Editing a nanobody against a TonB C-terminal domain

The target, from a TonB C-terminal domain-containing protein of Flavipsychrobacter stenotrophus: MPSPPYDMIQYLSNNITYPEKAHKKGIQGRVAISFIVNNDGSITDVTVVQPVSPDIDAEAVRVISTMPKWRPGRQNGKPVSVIYTQPINFKLN

The starting nanobody: EVQLVESGGGLVQAGGSLRLSCVASGITVEDSYLAWYRQPPGNERDWVATIYRSYIAYADSVKGRFTVSRDNAKNTLYLQMNSLEPEDTATYYCWDGFRKIWGQGTLVTVSS

This is the structural model for those sequences.
């Protein structure tokens, strides 16, 4: 229901820096970050719900915490606050 | 300029307790992704604990013995270490995960 007014895949790709220690150790995974999209589109209450490693988790939280506002979720045409969970894939090529 | 300054390390006997402090400047501990790491002699720096807002996580080796916390008014991160073991001997660092900045470290030595 809530959604970013920008390409989320491109946002993550452009803003994530693969943590050096995780890269050297070959650590990969899908970290899940939860947050509230408020009725004004602001992002709050960012937390880790599925960790991968300390370095990856920190980078995921940093990038999610710096997101520009989202389009809020709506119910009967009115904006409402919604809890959203964003998975983020950290893969090495 | 962001600075993190650890203190409270020292020599303690096994089974003892210490509380480490990390005083921050240039950031607010309330809004920062903060962690403790430790580096045992001759080894890599290992993660110990993380605190970010209400999110707290611990390495398995310290669960139930160590507690991370912060005092927003003093802009300080803490690590309460109980039931210390010789394997906890290390230099302890605080880390700002958003800015990738380390403190200088404080040495903890646990004797048997």
């Amino acid at each position: 229901m809530p959604s970013p007014p920008y390409d989320m895949i491109q946002y993550l790709s452009n803003n994530i820096t693969y943590p050096e220690k995780a890269h050297k150790k070959g650590i990969q995974g899908r970290v899940a970050i939860s947050f509230i999209v408020n009725n004004d589109g602001s992002i709050t209450d960012v937390t880790v719900v599925q960790p991968v490693s300390p370095d990856i988790d920190a980078e995921a939280v940093r990038v999610i915490s710096t997101m520009p506002k989202w389009r809020p979720g709506r119910q009967n045409g009115k904006p409402v606050s919604v809890i959203y969970t964003q998975p983020i894939n950290f893969k090495l090529n | 300029e962001v600075q993190l300054v650890e203190s409270g390390g020292g020599l303690v006997q096994a089974g003892g307790s210490l509380r480490l402090s990390c005083v921050a400047s240039g950031i607010t501990v309330e809004d920062s992704y903060l962690a403790w790491y430790r580096q045992p002699p001759g080894n890599e720096r290992d993660w110990v604990a993380t605190i970010y807002r209400s999110y707290i996580a611990y390495a398995d080796s310290v669960k139930g013995r160590f507690t991370v916390s912060r005092d927003n008014a003093k802009n300080t991160l803490y690590l309460q270490m109980n039931s210390l073991e010789p394997e906890d001997t290390a230099t302890y660092y605080c880390w700002d995960g958003f800015r990738k900045i380390w403190g200088q470290g404080t040495l903890v030595t646990v004797s048997s």

The site is largely helical, with an adjoining strand and loops. Target residues Val46, Val48, Pro54, Ala58 and Val61 form a nonpolar patch bordered by polar and charged side chains. Numbering runs sequentially along each chain, not by an antibody scheme.

The binder covers this patch with aromatic rings. Tyr33 in CDR1 rests on target Ala58 and Val61. In CDR2, Tyr52 meets Val46 and Val61 and hydrogen-bonds to Ser65, while Tyr55 covers Val48. In CDR3, Trp95 sits on Ala58, Phe98 lies against Val61 and Arg62, and Lys100 forms a salt bridge with Glu59. From the framework, Trp47 touches target Pro54, Glu44 pairs with Lys25, Tyr37 hydrogen-bonds to Asp55, and Arg45 makes a backbone hydrogen bond with Lys21.

All structures and binding effects here are computed, not measured, and may be mistaken. Each variant is made from and compared with the incumbent, the best design so far.

With Tyr52→Asp/Tyr55→Ala, predicted binding is sharply reduced. The calculation finds no reliable placement for the binder, so there are no new contacts to read. Replacing the rings over the target's valines with a short acid and a methyl group probably leaves that surface poorly covered.

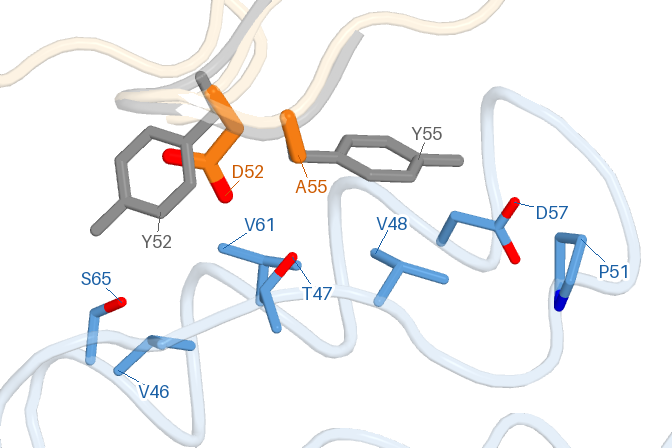
Tyr52→Asp/Tyr55→Ala laid onto the incumbent's pose, with old side chains gray, new ones orange, and target residues, including Val46, Val48 and Val61, blue. Dashes in these pictures mark polar contacts in a single prediction; the text goes by what most predictions agree on, which may be fewer bonds.

Tyr52→Asn/Tyr55→Trp is strongly disfavored by the calculation, and its pose is uncertain. Asparagine can hydrogen-bond, as Tyr52 does to target Ser65, but offers little nonpolar surface to Val46 and Val61. Tryptophan may also fit poorly beside Val48.

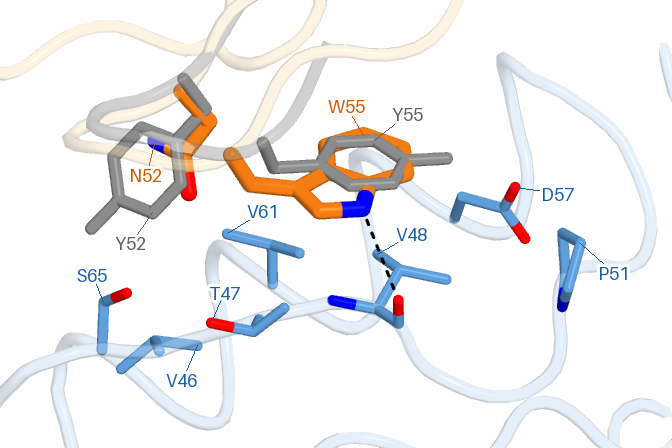
Tyr52→Asn/Tyr55→Trp beside target Val46, Val48, Val61 and Ser65.

Under Tyr55→Asn/Phe98→Ile, the modelled interface deteriorates severely. No dependable pose emerges once the rings facing target Val48, Val61 and Arg62 are gone. Isoleucine is still hydrophobic, but its branched shape may be a poor substitute for a flat ring; the polar asparagine could equally be responsible.

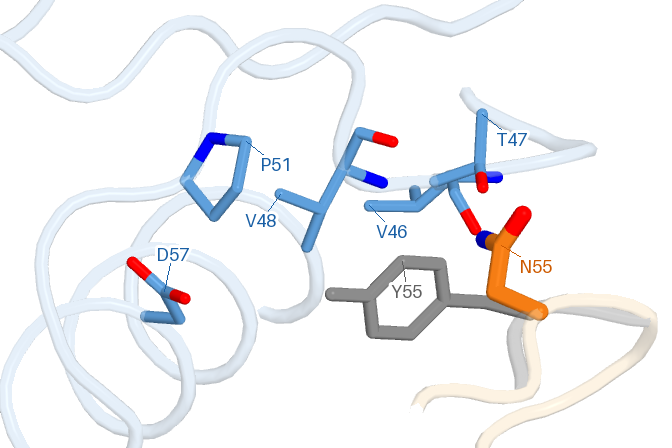
Tyr55→Asn laid onto the incumbent's pose, near target Thr47 and Val48.

Phe98→Ser/Lys100→His is expected to reduce affinity greatly, and the binder's position is unresolved. Serine is too small to cover target Val61 and Arg62 as phenylalanine does, and mostly neutral histidine is unlikely to preserve the salt bridge to Glu59.

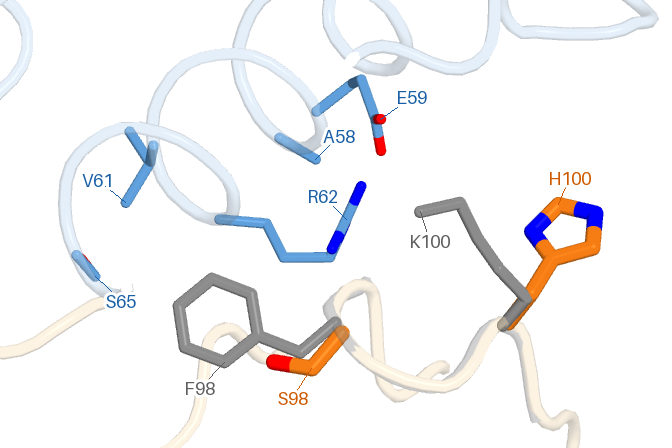
Phe98→Ser/Lys100→His superimposed on the incumbent's pose, with target Glu59, Val61 and Arg62.

For Tyr52→Asp/Tyr55→Ile, predicted binding is much reduced, with no convincing pose. Isoleucine could in principle suit target Val48, yet it rescues Asp52 no better than alanine does. The shared aspartate, a charge where a ring lay against valines, is a plausible cause.

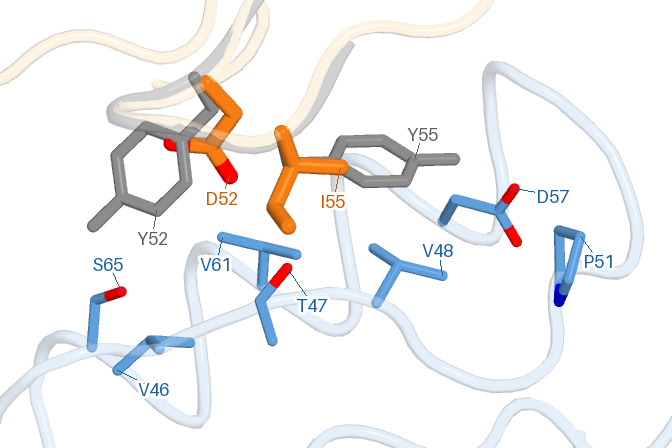
Tyr52→Asp/Tyr55→Ile laid onto the incumbent's pose, with target Val46, Val48 and Val61.

The calculation heavily disfavors Tyr33→Gly/Tyr52→Trp and cannot settle on a binding geometry. Glycine removes the side chain covering target Ala58 and Val61 and may loosen the backbone. A larger ring at binder position 52 does not compensate, and may itself be awkward.

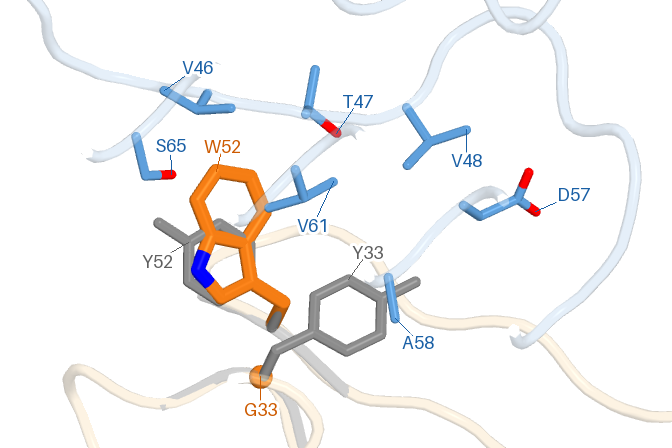
Tyr33→Gly/Tyr52→Trp superimposed on the incumbent's pose, near target Ala58, Val61 and Ser65.

With Arg53→Lys/Tyr55→Met, predicted binding is improved, and this variant becomes the incumbent. Met55 keeps the contact with target Val48 and adds Thr47, although binder Tyr52 loses touch with Val46. Methionine's flexible chain may adapt well to the strand. Neither residue at position 53 contacts the target consistently, but an indirect contribution from that edit remains possible.

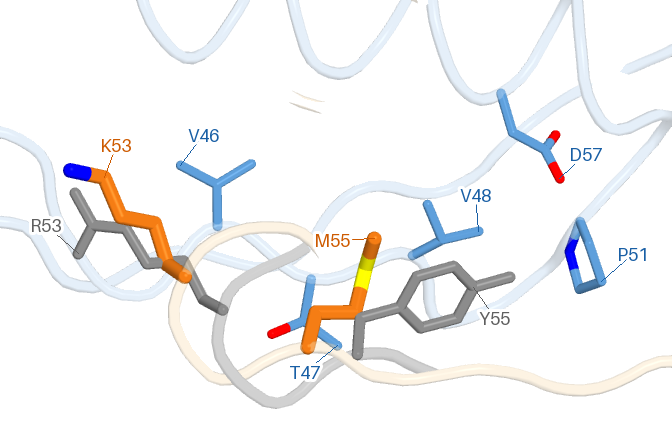
Arg53→Lys/Tyr55→Met, with target Val46, Thr47 and Val48.

Glu30→Ser/Tyr33→Phe is disfavored by the calculation. Phe33 retains tyrosine's contacts with target Ala58 and Val61 and adds Asp57, while binder position 30 makes no lasting contact before or after. These contacts do not explain the decline.

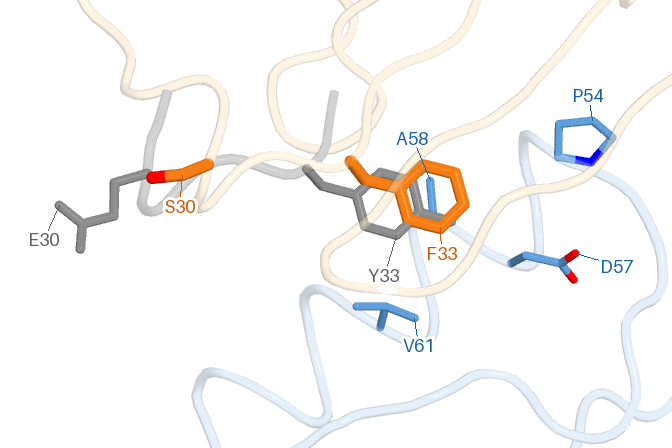
Glu30→Ser/Tyr33→Phe, with target Asp57, Ala58 and Val61.

Tyr52→Phe/Phe98→Ser makes the modelled interface deteriorate drastically, leaving no trustworthy pose. One edit deletes the hydroxyl that bonds to target Ser65, and the other removes the ring over Val61 and Arg62. Ser98 has now fared badly with different partner edits, which suggests that Phe98 matters.

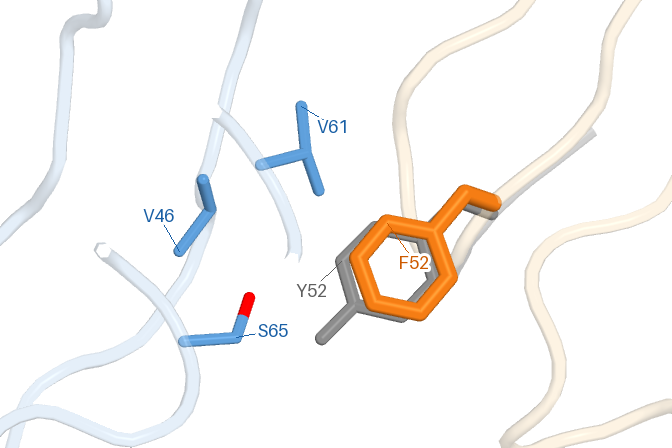
Tyr52→Phe beside target Val46, Val61 and Ser65.

Tyr33→Leu/Ser54→Gly is expected to reduce affinity substantially, and the binder has no clear placement. Leucine may not reproduce the ring's fit on target Ala58 and Val61. Binder Ser54 has no regular partner on the target, but glycine there could make CDR2 too flexible.

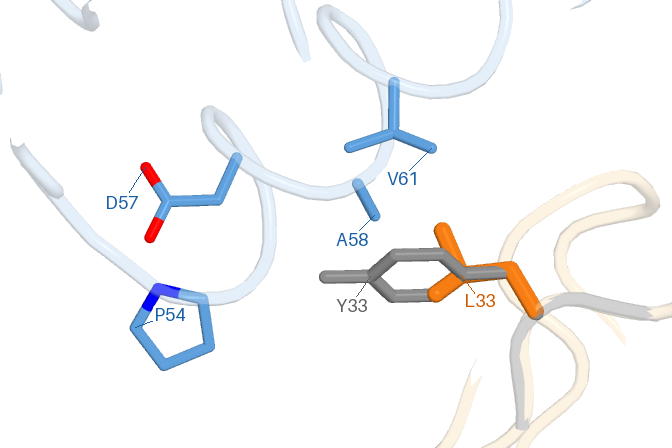
Tyr33→Leu laid onto the incumbent's pose, near target Asp57, Ala58 and Val61.

After Tyr33→Phe/Tyr52→Phe, predicted binding is reduced. Phe33 again adds target Asp57 to its contacts. Phe52 stays on Val61 but cannot hydrogen-bond to Ser65. That lost bond is a reasonable explanation, though the paired edits prevent a firm assignment.

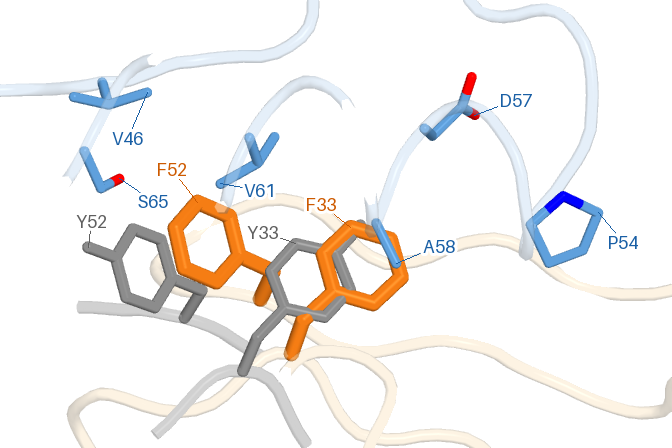
Tyr33→Phe/Tyr52→Phe, with target Asp57, Ala58, Val61 and Ser65.

Met55→Gln/Phe98→Gln is strongly disfavored by the calculation, which yields no reliable complex. The old side chains lie against target Thr47, Val48, Val61 and Arg62. Glutamine has length, but its amide is costly to bury without hydrogen-bond partners, which may make it unsuitable over the valines.

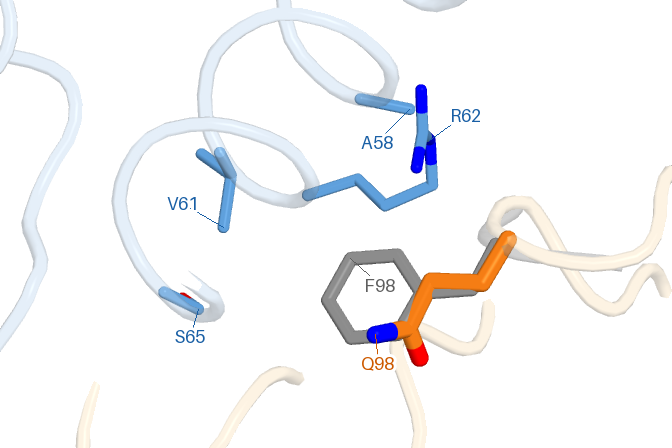
Phe98→Gln superimposed on the incumbent's pose, near target Ala58, Val61 and Arg62.

With Tyr52→Trp/Met55→Ile, the modelled interface deteriorates badly and the pose becomes uncertain. Both replacements are hydrophobic, so that property alone seems insufficient. Tryptophan lacks the hydroxyl that reaches target Ser65, and branched isoleucine may follow Thr47 and Val48 less easily than methionine.

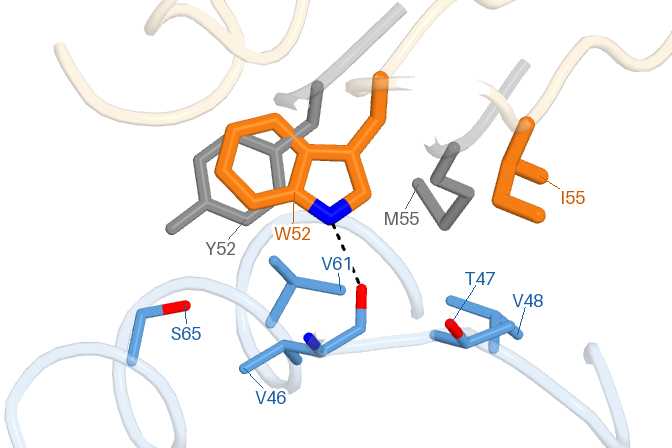
Tyr52→Trp/Met55→Ile beside target Thr47, Val48, Val61 and Ser65.

Tyr33→Phe/Met55→Tyr is expected to enhance affinity greatly, and this variant becomes the incumbent, carrying Lys53 forward. Phe33 adds target Asp57 to Ala58 and Val61, while the restored Tyr55 keeps Val48 and gives up Thr47. Elsewhere, binder Trp95 gains Pro54, Tyr52 touches Val46 again, and Lys100 no longer sits close to the like-charged target Arg62.

Better packing and less repulsion may account for the gain. However, Phe33 makes the same contacts in the disfavored variants that carry it with Met55, so its value appears to depend on the residues accompanying it.

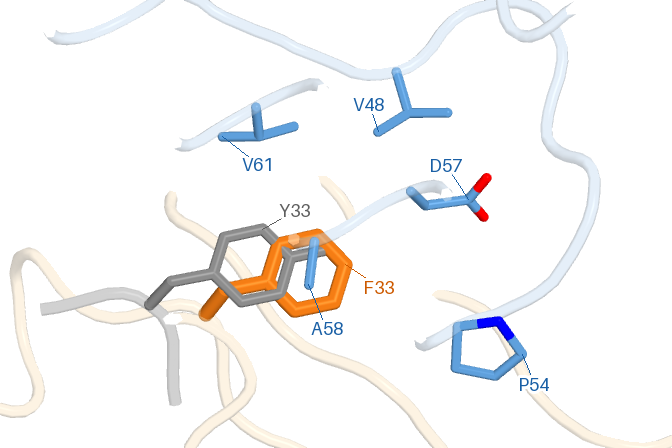
Tyr33→Phe among target Pro54, Asp57, Ala58 and Val61.

For Tyr52→Met/Lys100→Tyr, predicted binding is reduced. Met52 holds target Val61 but loses Val46 and the Ser65 hydrogen bond. Tyr100 only grazes Pro19 and Glu59, where lysine formed a salt bridge with the glutamate, and binder Trp95 loses Ala58. Either edit could be costly, since each gives up a polar interaction.

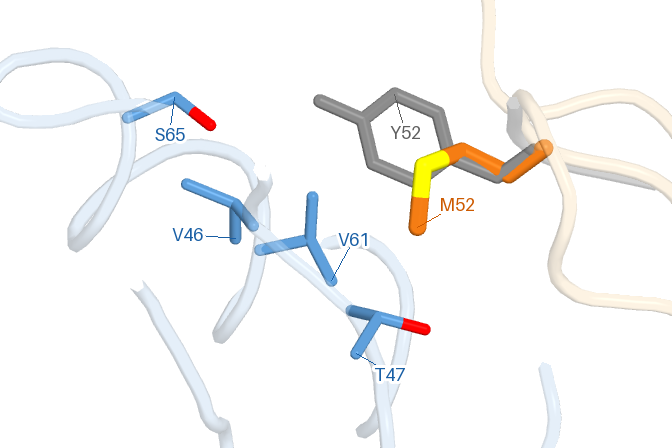
Tyr52→Met beside target Val46, Val61 and Ser65.

The calculation strongly disfavors Phe33→Asn/Tyr55→Asn, finding no dependable pose. Short amides replace the rings over target Asp57, Ala58, Val61 and Val48, and are probably too small and polar for this mostly nonpolar surface.

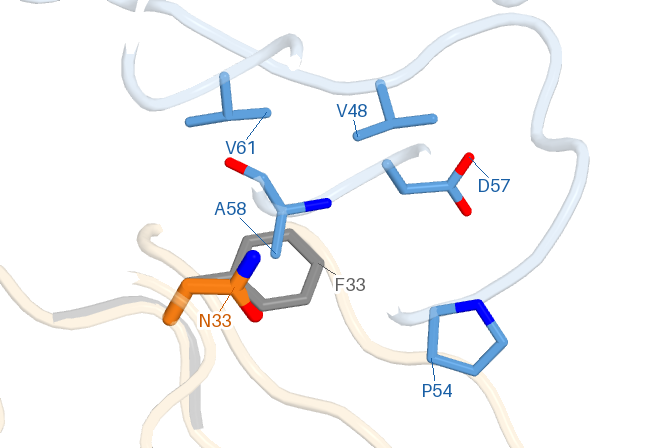
Phe33→Asn laid onto the incumbent's pose, near target Asp57, Ala58 and Val61.

Phe33→His/Thr50→Asn leaves predicted binding greatly reduced and the geometry unresolved. Histidine keeps a ring, but a smaller, more polar one that may suit target Ala58 and Val61 poorly. Binder Thr50 only brushes target Pro54, though replacing it could also disturb neighbouring side chains.

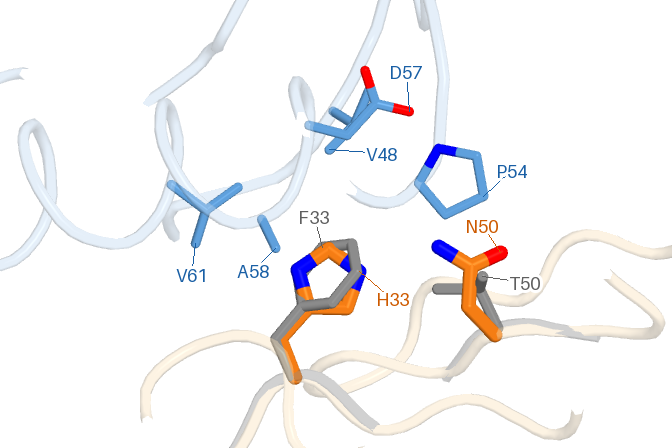
Phe33→His/Thr50→Asn superimposed on the incumbent's pose, with target Pro54, Ala58 and Val61.

Under Phe33→Trp/Trp95→Met, the modelled interface deteriorates severely, with no credible placement of the binder. Tryptophan may crowd the space Phe33 fills by target Asp57, Ala58 and Val61, while methionine lacks the broad face that Trp95 lays across Pro54, Asp55 and Ala58.

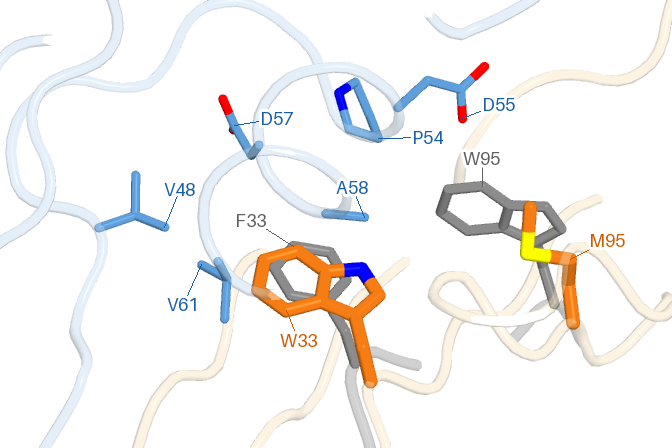
Phe33→Trp/Trp95→Met laid onto the incumbent's pose, with target Pro54, Asp55, Ala58 and Val61.

The best design overall is the incumbent produced by Tyr33→Phe/Met55→Tyr: EVQLVESGGGLVQAGGSLRLSCVASGITVEDSFLAWYRQPPGNERDWVATIYKSYIAYADSVKGRFTVSRDNAKNTLYLQMNSLEPEDTATYYCWDGFRKIWGQGTLVTVSS

Because position 55 returns to tyrosine, it differs from the start only by Tyr33→Phe/Arg53→Lys. Its predicted binding is greatly improved over the start, and its interface is modelled with confidence. Neither edit is tested alone, so the credit belongs to the pair.

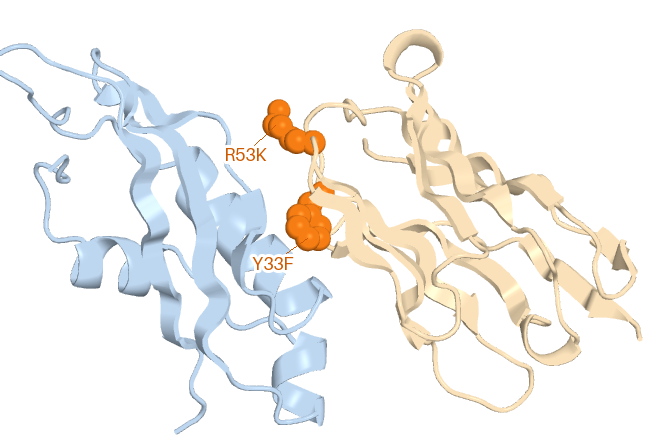
The final complex, with the target pale blue, the binder pale orange, and the changed side chains Phe33 and Lys53 as orange spheres.

The predictions favor a binder that covers this target's nonpolar patch with closely fitted aromatic side chains. That means phenylalanine at binder position 33 over target Asp57, Ala58 and Val61, with tyrosine also workable, and Phe98 against Ala58, Val61 and Arg62. Position 52 does best as tyrosine, whose ring meets Val46 and Val61 while its hydroxyl reaches Ser65. Position 55 accepts tyrosine or methionine over Val48, with tyrosine in the best combination.

The favored design also keeps Trp47 and Trp95 on target Pro54, and complementary charges at the rim: binder Lys100 with target Glu59, and binder Glu44 with target Lys25. Glu44 and Trp47 are never edited, so their case rests on modelled contacts alone.

The calculations disfavor variants that replace the central rings with small, polar or charged residues, enlarge positions 33 or 52 to tryptophan, or give up the bonds to target Ser65 and Glu59. Variants with Leu33 or Ile98 fare poorly too. All these warnings come from paired edits, but together they point toward preserving ring shape and size, keeping the polar partners, and judging subtle changes in combination.